Mutations in a nanobody directed at an Alcaligenaceae copper chaperone

The nanobody covers the edge and adjoining face of a β-sheet in its target, a copper chaperone from Alcaligenaceae, together with the flanking loops and one side of a neighbouring helix. All structures and changes in binding described here come from computation, not measurement.

Target sequence: MKFNVTDMTCGHCVKSITEAIHAVAPDALVLCDLSTKLVQVDGEYLPQDIENAIKDAGFHSQAS

Starting nanobody: EVQLVESGGGLVQPGGSLRLSCAASGFTFSRYYMGWFRQAPGQEREFVAWINGKGSRTYYSDSAKGRFTISRDNAKNTVYLQMNSLKPEDTGVYFCAKLTLTFNIQDENGSWGQGTQVTVSS

In silico complex, binder last:
Amino acid sequence: MKFNVTDMTCGHCVKSITEAIHAVAPDALVLCDLSTKLVQVDGEYLPQDIENAIKDAGFHSQAS
Amino acid sequence: EVQLVESGGGLVQPGGSLRLSCAASGFTFSRYYMGWFRQAPGQEREFVAWINGKGSRTYYSDSAKGRFTISRDNAKNTVYLQMNSLKPEDTGVYFCAKLTLTFNIQDENGSWGQGTQVTVSS
């Protein structure tokens, strides 16, 4: 599953987003690309739960 | 110490094929996702494909889908990228990486190999 996180602008953002995702999905792969603003997540989790975790961390997220 | 050694790059004509290999050591290979990335001069490093530890799940970038195949041999601690129907825009240095559960493509301190040059030119 992929998410567009347009306000993911630095390494501190990557850390915050990843920690938020791992709070609800502790075994998920989280691959972040600052150049494209894409976050890839692999695991047996609902995309809505992942998106909600990103938004709850204070980031704008749009599933793609 | 994590070591990743890419090989199999070279010069090929458009439409040609190459098989890249990445020999891994210094970690429990089968426990980690592995990825392939590429970088052309003056460009940002670009995601190509990943494969999970068992090799049962794969994912490809839009530019790689349908042309490239990632695979792994856990008995040999090796991950592969079969590249078919190569185009000039595939030119670049190809890197493999050990993917931790948190992976930032722009992190230069990550577990990257040296890279192998792929040049697609007539």
């Amino acid at each position: 599953m992929k998410f567009n996180v347009t306000d993911m602008t630095c390494g501190h953002c990557v850390k915050s987003i990843t920690e938020a995702i791992h709070a609800v999905a502790p075994d998920a792969l989280v691959l972040c690309d600052l150049s494209t603003k894409l976050v890839q997540v692999d695991g047996e989790y609902l995309p809505q739960d992942i998106e909600n975790a990103i938004k709850d961390a204070g980031f704008h997220s749009q599933a793609s | 110490e994590v070591q990743l050694v890419e090989s199999g790059g070279g010069l090929v004509q458009p439409g040609g094929s190459l098989r890249l290999s990445c020999a891994a050591s210094g970690f429990t290979f089968s426990r980690y996702y592995m990825g392939w990335f590429r970088q052309a001069p003056g460009q940002e490093r670009e995601f190509v494909a990943w494969i999970n530890g068992k090799g049962s799940r794969t994912y490809y970038s839009d530019s790689a889908k349908g042309r490239f195949t990632i695979s792994r041999d856990n008995a040999k601690n090796t991950v592969y990228l079969q590249m078919n129907s190569l185009k000039p825009e595939d030119t670049g240095v190809y890197f493999c990486a050990k993917l931790t559960l948190t992976f930032n493509i722009q992190d230069e301190n990550g577990s990257w190999g040296q890279g192998t040059q792929v040049t697609v030119s007539s």

Residues are numbered sequentially along each chain, not by an antibody scheme, and belong to the nanobody unless marked as the target's. In the starting model, CDR3 runs along a target strand, with the backbones of L101, F103 and I105 hydrogen-bonded to the backbone at target V30 and C32. T102 and N104 face the helix, and Q106 reaches target D33 and L34 at the end of the strand. On the sheet face, Y33, F47, W50, R57 and Y59 cover a patch formed by target L29, Q40 and D42. Each mutant is made from, and compared with, the parent sequence, meaning the best design up to that point.

(1) Y33H/Q106N is predicted to impair binding severely and is discarded. In the parent sequence, Y33 lies against target L29 and hydrogen-bonds to target D42, while Q106 hydrogen-bonds to target D33 and the backbone of target L34. Both replacements are shorter and may fall short of these partners. The mutant has no reliably modelled binding mode, however, and the two effects cannot be separated.

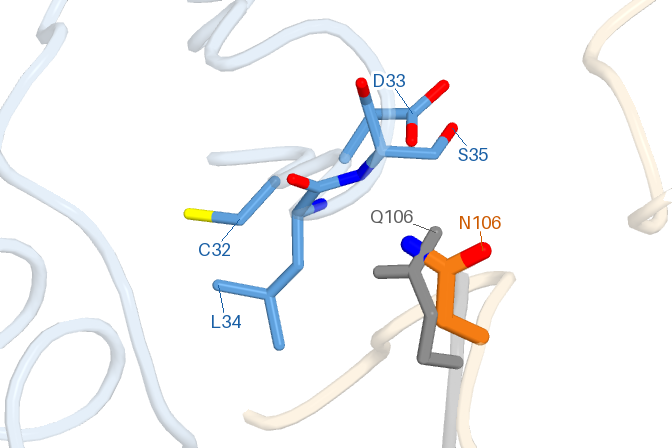
Q106N, overlaid on the parent's pose near target C32, D33, L34 and S35, with the old side chain gray, the new one orange and target residues blue. Only one of the repeated predictions is pictured each time, with dashes for its possible hydrogen bonds; the text counts only contacts that most of the models share.

(2) G110A is superior by the score and becomes the parent sequence. This CDR3 position makes no persistent contact with the target as either glycine or alanine, so contacts do not explain the gain. Alanine allows fewer backbone conformations and might help to steady the loop.

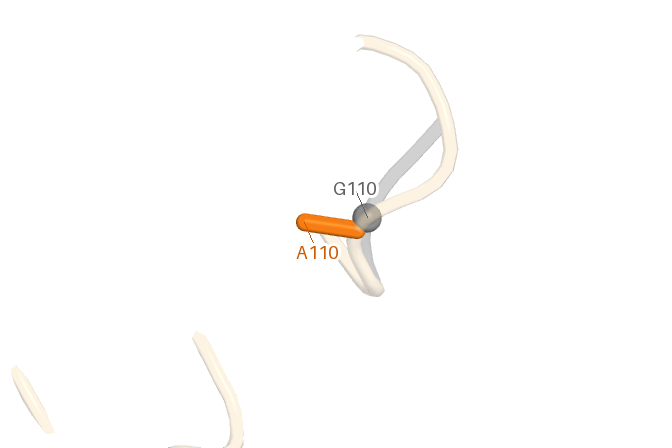
G110A, with no target residue near enough to be drawn.

(3) T102Y is inferior by the score, so threonine stays. T102 rests on target T18 in the helix, and tyrosine keeps that contact while also reaching target V14. The added contact does not account for the decline, although a bulky ring may be harder to accommodate beside the paired strands.

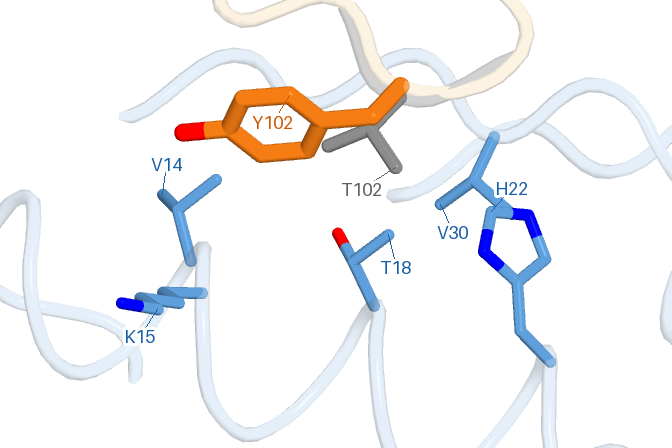
T102Y beside target V14, K15, T18, H22 and V30.

(4) For S56G/Q106N, the prediction is impaired binding, and neither mutation is kept. Position 56 in CDR2 has no stable partner before or after. N106 still contacts target L34 and bonds to its backbone, but loses the hydrogen bond and packing that glutamine makes with target D33. An amide one methylene shorter apparently cannot span both residues, though S56G may also contribute.

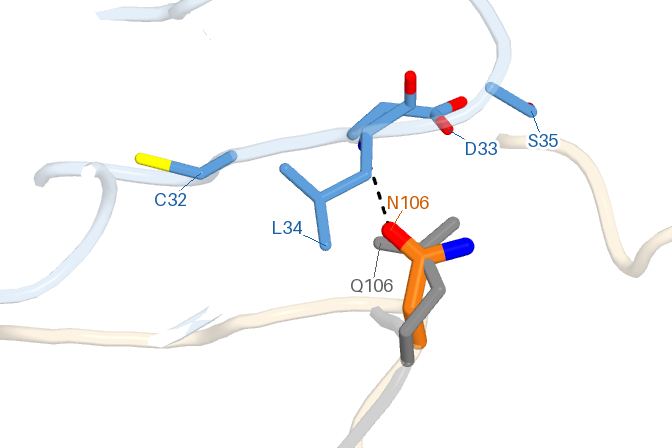
Q106N with target C32, D33, L34 and S35.

(5) Y33F/N104S is inferior to the parent sequence by the score and is set aside. Phenylalanine retains the ring that meets target L29 but lacks the hydroxyl that presumably bonds to target D42. Serine offers less surface than N104 for contact with target V14. Either loss could matter, but the mutant's placement is too uncertain to tell.

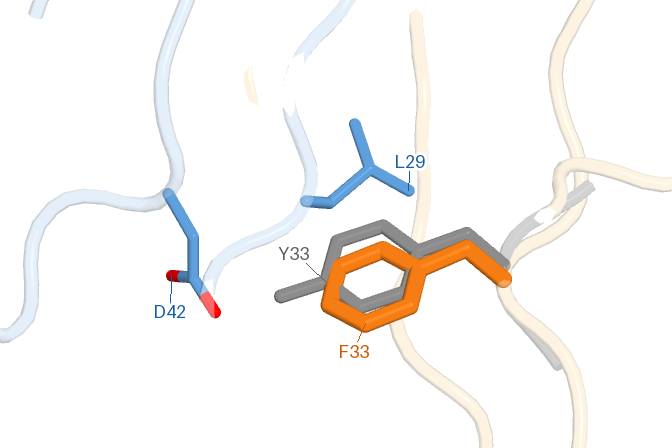
Y33F next to target L29 and D42.

(6) Q106I alone is predicted to impair binding greatly, and glutamine is retained. Isoleucine is branched and nonpolar, so its side chain cannot reproduce the hydrogen bonds to target D33 and the target L34 backbone. No dependable model of the complex emerges, but this single mutation suggests that the end of the strand calls for a long polar side chain.

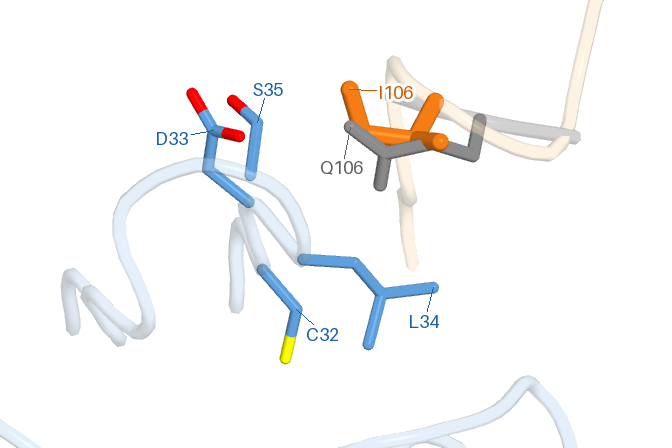
Q106I near target C32, D33, L34 and S35.

(7) By the score, N104G/I105L is inferior, and the parent sequence stands. Leucine preserves the contacts of I105 with target L31 and D33, as well as the backbone bond to target C32. Glycine gives up target V14 and only grazes target C32, while framework E44 loses contact with target S35. The missing side chain at 104 is a plausible cause, though it is not tested separately.

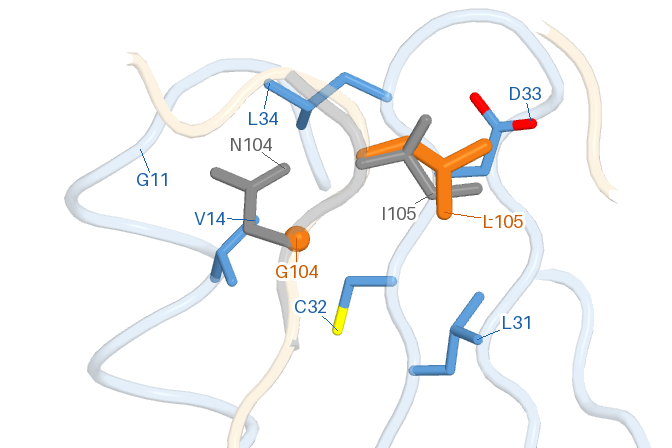
N104G/I105L among target G11, V14, L31, C32, D33 and L34.

(8) L101F/Q106M is far inferior by the score and is dropped. In the parent sequence, L101 sits against target D27 and pairs with the backbone of target V30, where a phenyl ring might crowd the fit. Methionine roughly matches the length of Q106 but lacks the amide for bonding to target D33 and L34. Both explanations are inferences, since the mutant cannot be placed with confidence.

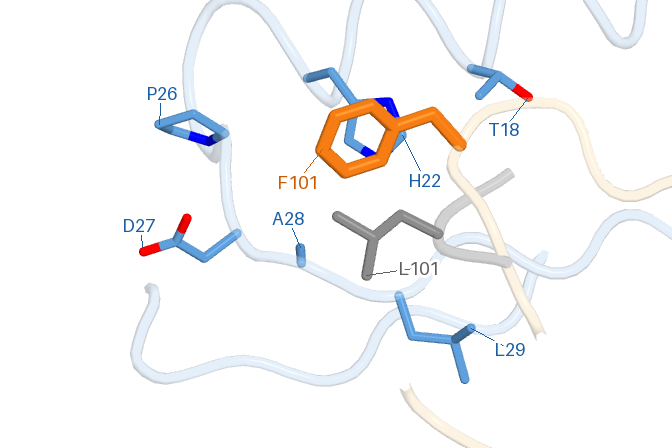
L101F with target T18, H22, P26, D27, A28 and L29.

(9) Y33R/T100V is expected to impair binding sharply and is not carried forward. Arginine could in principle pair with target D42, but R57 already forms a salt bridge there, and the mutation removes the ring lying on target L29. T100 only brushes that same leucine. With no trustworthy bound structure, the share of each mutation remains unknown.

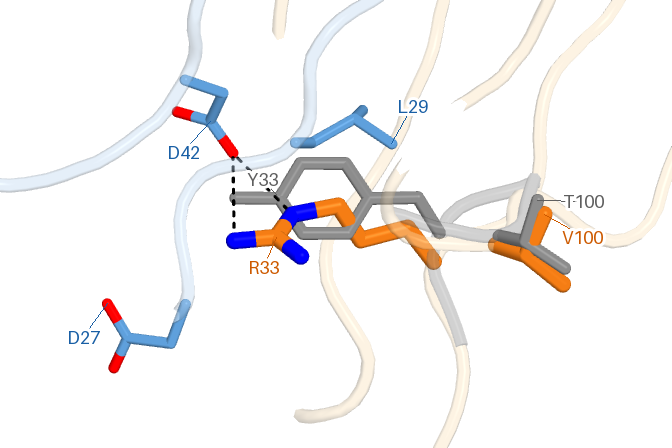
Y33R/T100V near target D27, L29 and D42.

(10) With F103M, binding is predicted to be impaired, so phenylalanine remains. F103 occupies the middle of the paired segment, with its backbone bonded to target V30 and C32 and its side chain against target L31. The mutant's contacts are unresolved. Methionine has the same backbone groups, which suggests that the rigid, flat ring itself contributes.

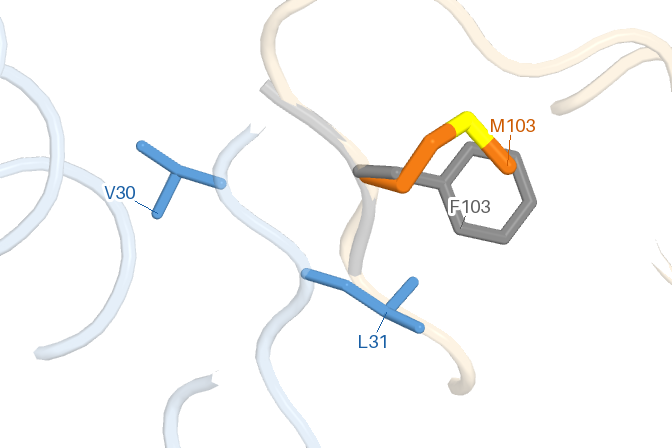
F103M beside target V30 and L31.

(11) N104I/Q106N is inferior by the score, and the pair is not adopted. I104 keeps the contact with target V14 and adds target L34, whereas N106 retains none of glutamine's steady contacts with target D33 and L34. The lost hydrogen bonds may outweigh any benefit from the new packing, consistent with the decline of the earlier mutants carrying Q106N.

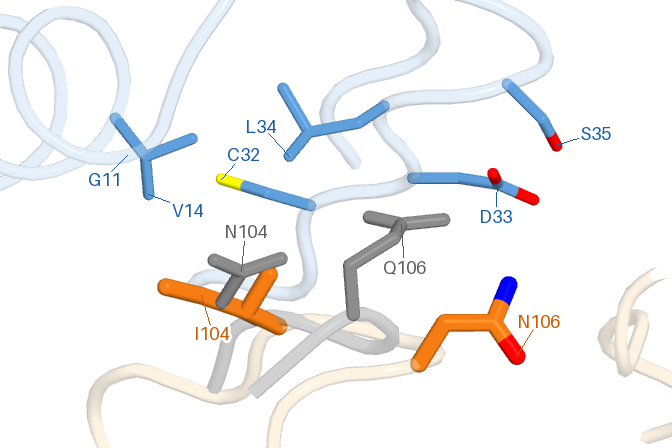
N104I/Q106N with target G11, V14, C32, D33, L34 and S35.

(12) Y59G/I105N is predicted to impair binding heavily, leaving the parent sequence unchanged. Glycine removes the CDR2 ring that lies against target Q40. Asparagine puts a polar amide where I105 meets target L31 and D33, next to the backbone bond with target C32. Lost packing at either site could be responsible, but the modelled complex is too uncertain to show it.

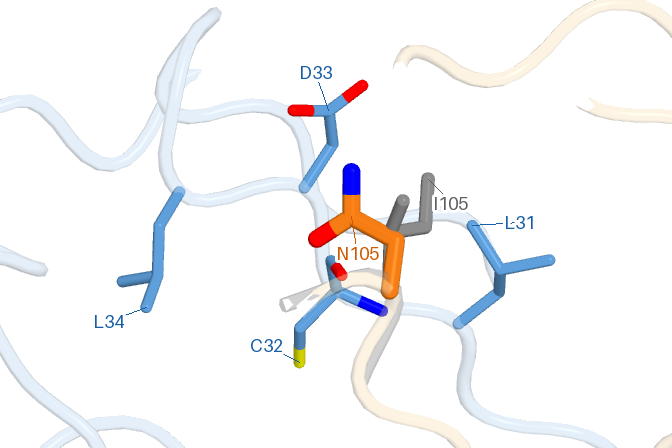
I105N near target L31, C32, D33 and L34.

(13) R31K/N104I is far superior by the score, and both mutations join G110A in the parent sequence. Position 31 in CDR1 has no lasting target contact with either side chain. Where asparagine meets only target V14, I104 meets target V14 and L34, and elsewhere E44 switches from packing against target S35 to hydrogen-bonding with it. A nonpolar side chain suits the valine and leucine, and Q106 is present this time. N104I is therefore the likelier source of the gain, although R31K cannot be excluded.

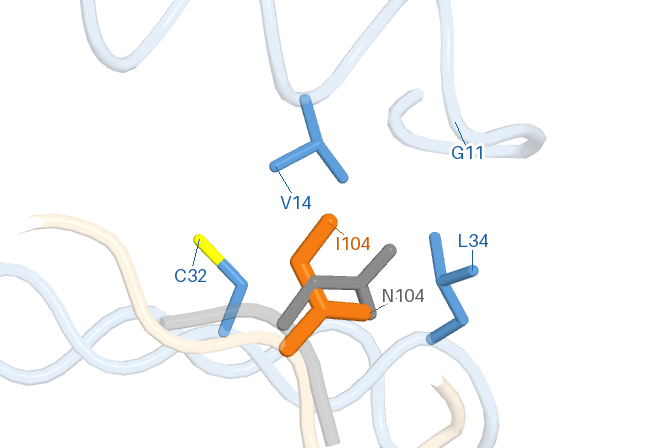
N104I among target G11, V14, C32 and L34.

(14) T100I/I104A is predicted to impair binding strongly and is discarded. Isoleucine at 100 only skims target L29, as threonine does. A104 loses the packing against target V14 and L34, leaving glancing contact with target V14 and C32. This supports a need for nonpolar bulk at 104, though T100I may carry a cost of its own.

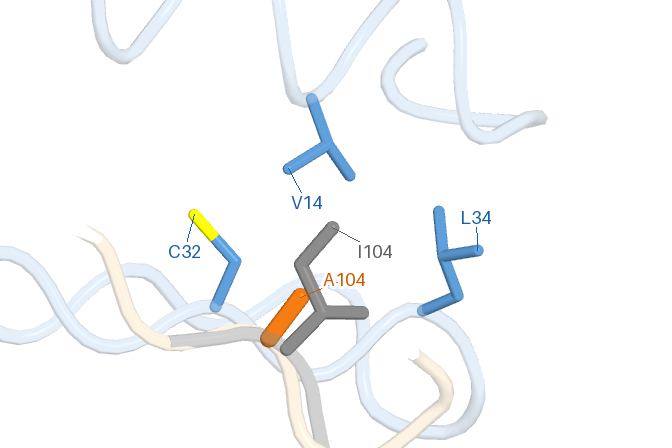
I104A with target V14, C32 and L34.

(15) Y59L/L101F is much inferior by the score, and neither mutation is retained. Y59 contacts target Q40 and L101 contacts target D27 and V30, but their replacements cannot be located reliably. L101F again appears in a large decline, which casts suspicion on a ring at 101 without isolating its effect.

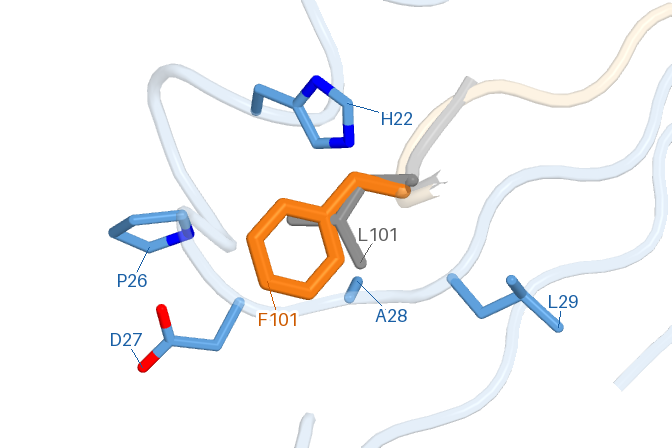
L101F beside target H22, P26, D27, A28 and L29.

(16) Y59Q/I105V is predicted to improve binding, and both mutations are kept. Position 59 exchanges its contact with target Q40 for one with target K2, and neighbouring Y60 gains a backbone hydrogen bond to that lysine. V105 preserves the backbone bond to target C32 and the contact with target D33 but no longer reaches target L31, while E44 loses its bond to target S35. The new hold on target K2 may outweigh these losses, but neither mutation can be credited alone.

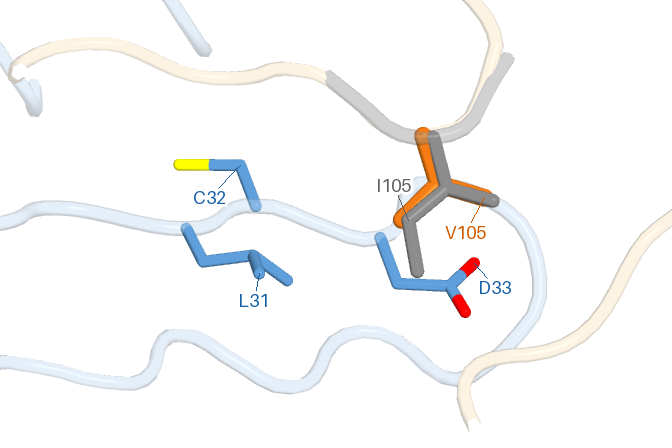
I105V next to target L31, C32 and D33.

The best design overall is mutant 16, which carries R31K/Y59Q/N104I/I105V/G110A. It is far superior to the starting nanobody by the score, and its interface is predicted with confidence.

Final sequence: EVQLVESGGGLVQPGGSLRLSCAASGFTFSKYYMGWFRQAPGQEREFVAWINGKGSRTQYSDSAKGRFTISRDNAKNTVYLQMNSLKPEDTGVYFCAKLTLTFIVQDENASWGQGTQVTVSS

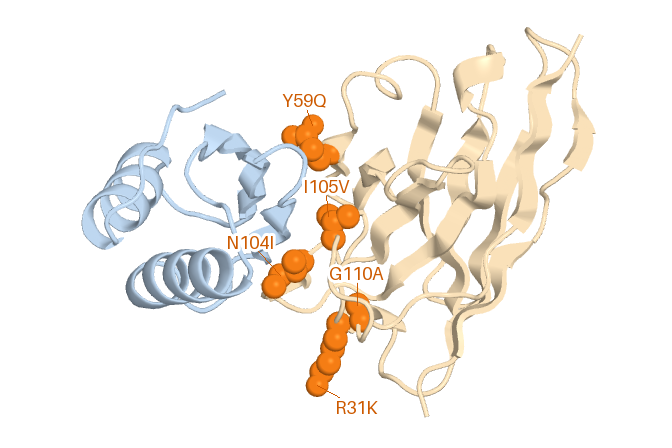
The whole final complex, with the target pale blue, the nanobody pale orange and the side chains that differ from the start as orange spheres.

Against this target, the predictions favor a CDR3 whose backbone at 101, 103 and 105 pairs with target V30 and C32. The preferred side chains along this segment are nonpolar: leucine at 101, phenylalanine at 103 against target L31, and valine or isoleucine at 105. Facing the helix, they favor a compact threonine at 102 on target T18 and isoleucine at 104 on target V14, the contact that I104 retains in the final model. Glutamine is preferred at 106, apparently because it has both the reach and the amide to engage target D33 and L34.

On the sheet face, the favored design covers target L29 with Y33, W50 and L99, and target L31 and Q40 with F47. Polar target residues receive polar partners: Y33 and R57 bond to target D42, W50 bonds to target Q40, and Q59 and the Y60 backbone engage target K2. Away from direct contact, alanine is favored over glycine at 110.

Single mutations argue against tyrosine at 102, methionine at 103 and especially isoleucine at 106. With less certainty, because the evidence comes from paired mutations, the predictions also disfavor replacing Y33, a ring at 101, small residues at 104, asparagine at 105, asparagine or methionine at 106, and glycine or leucine at 59.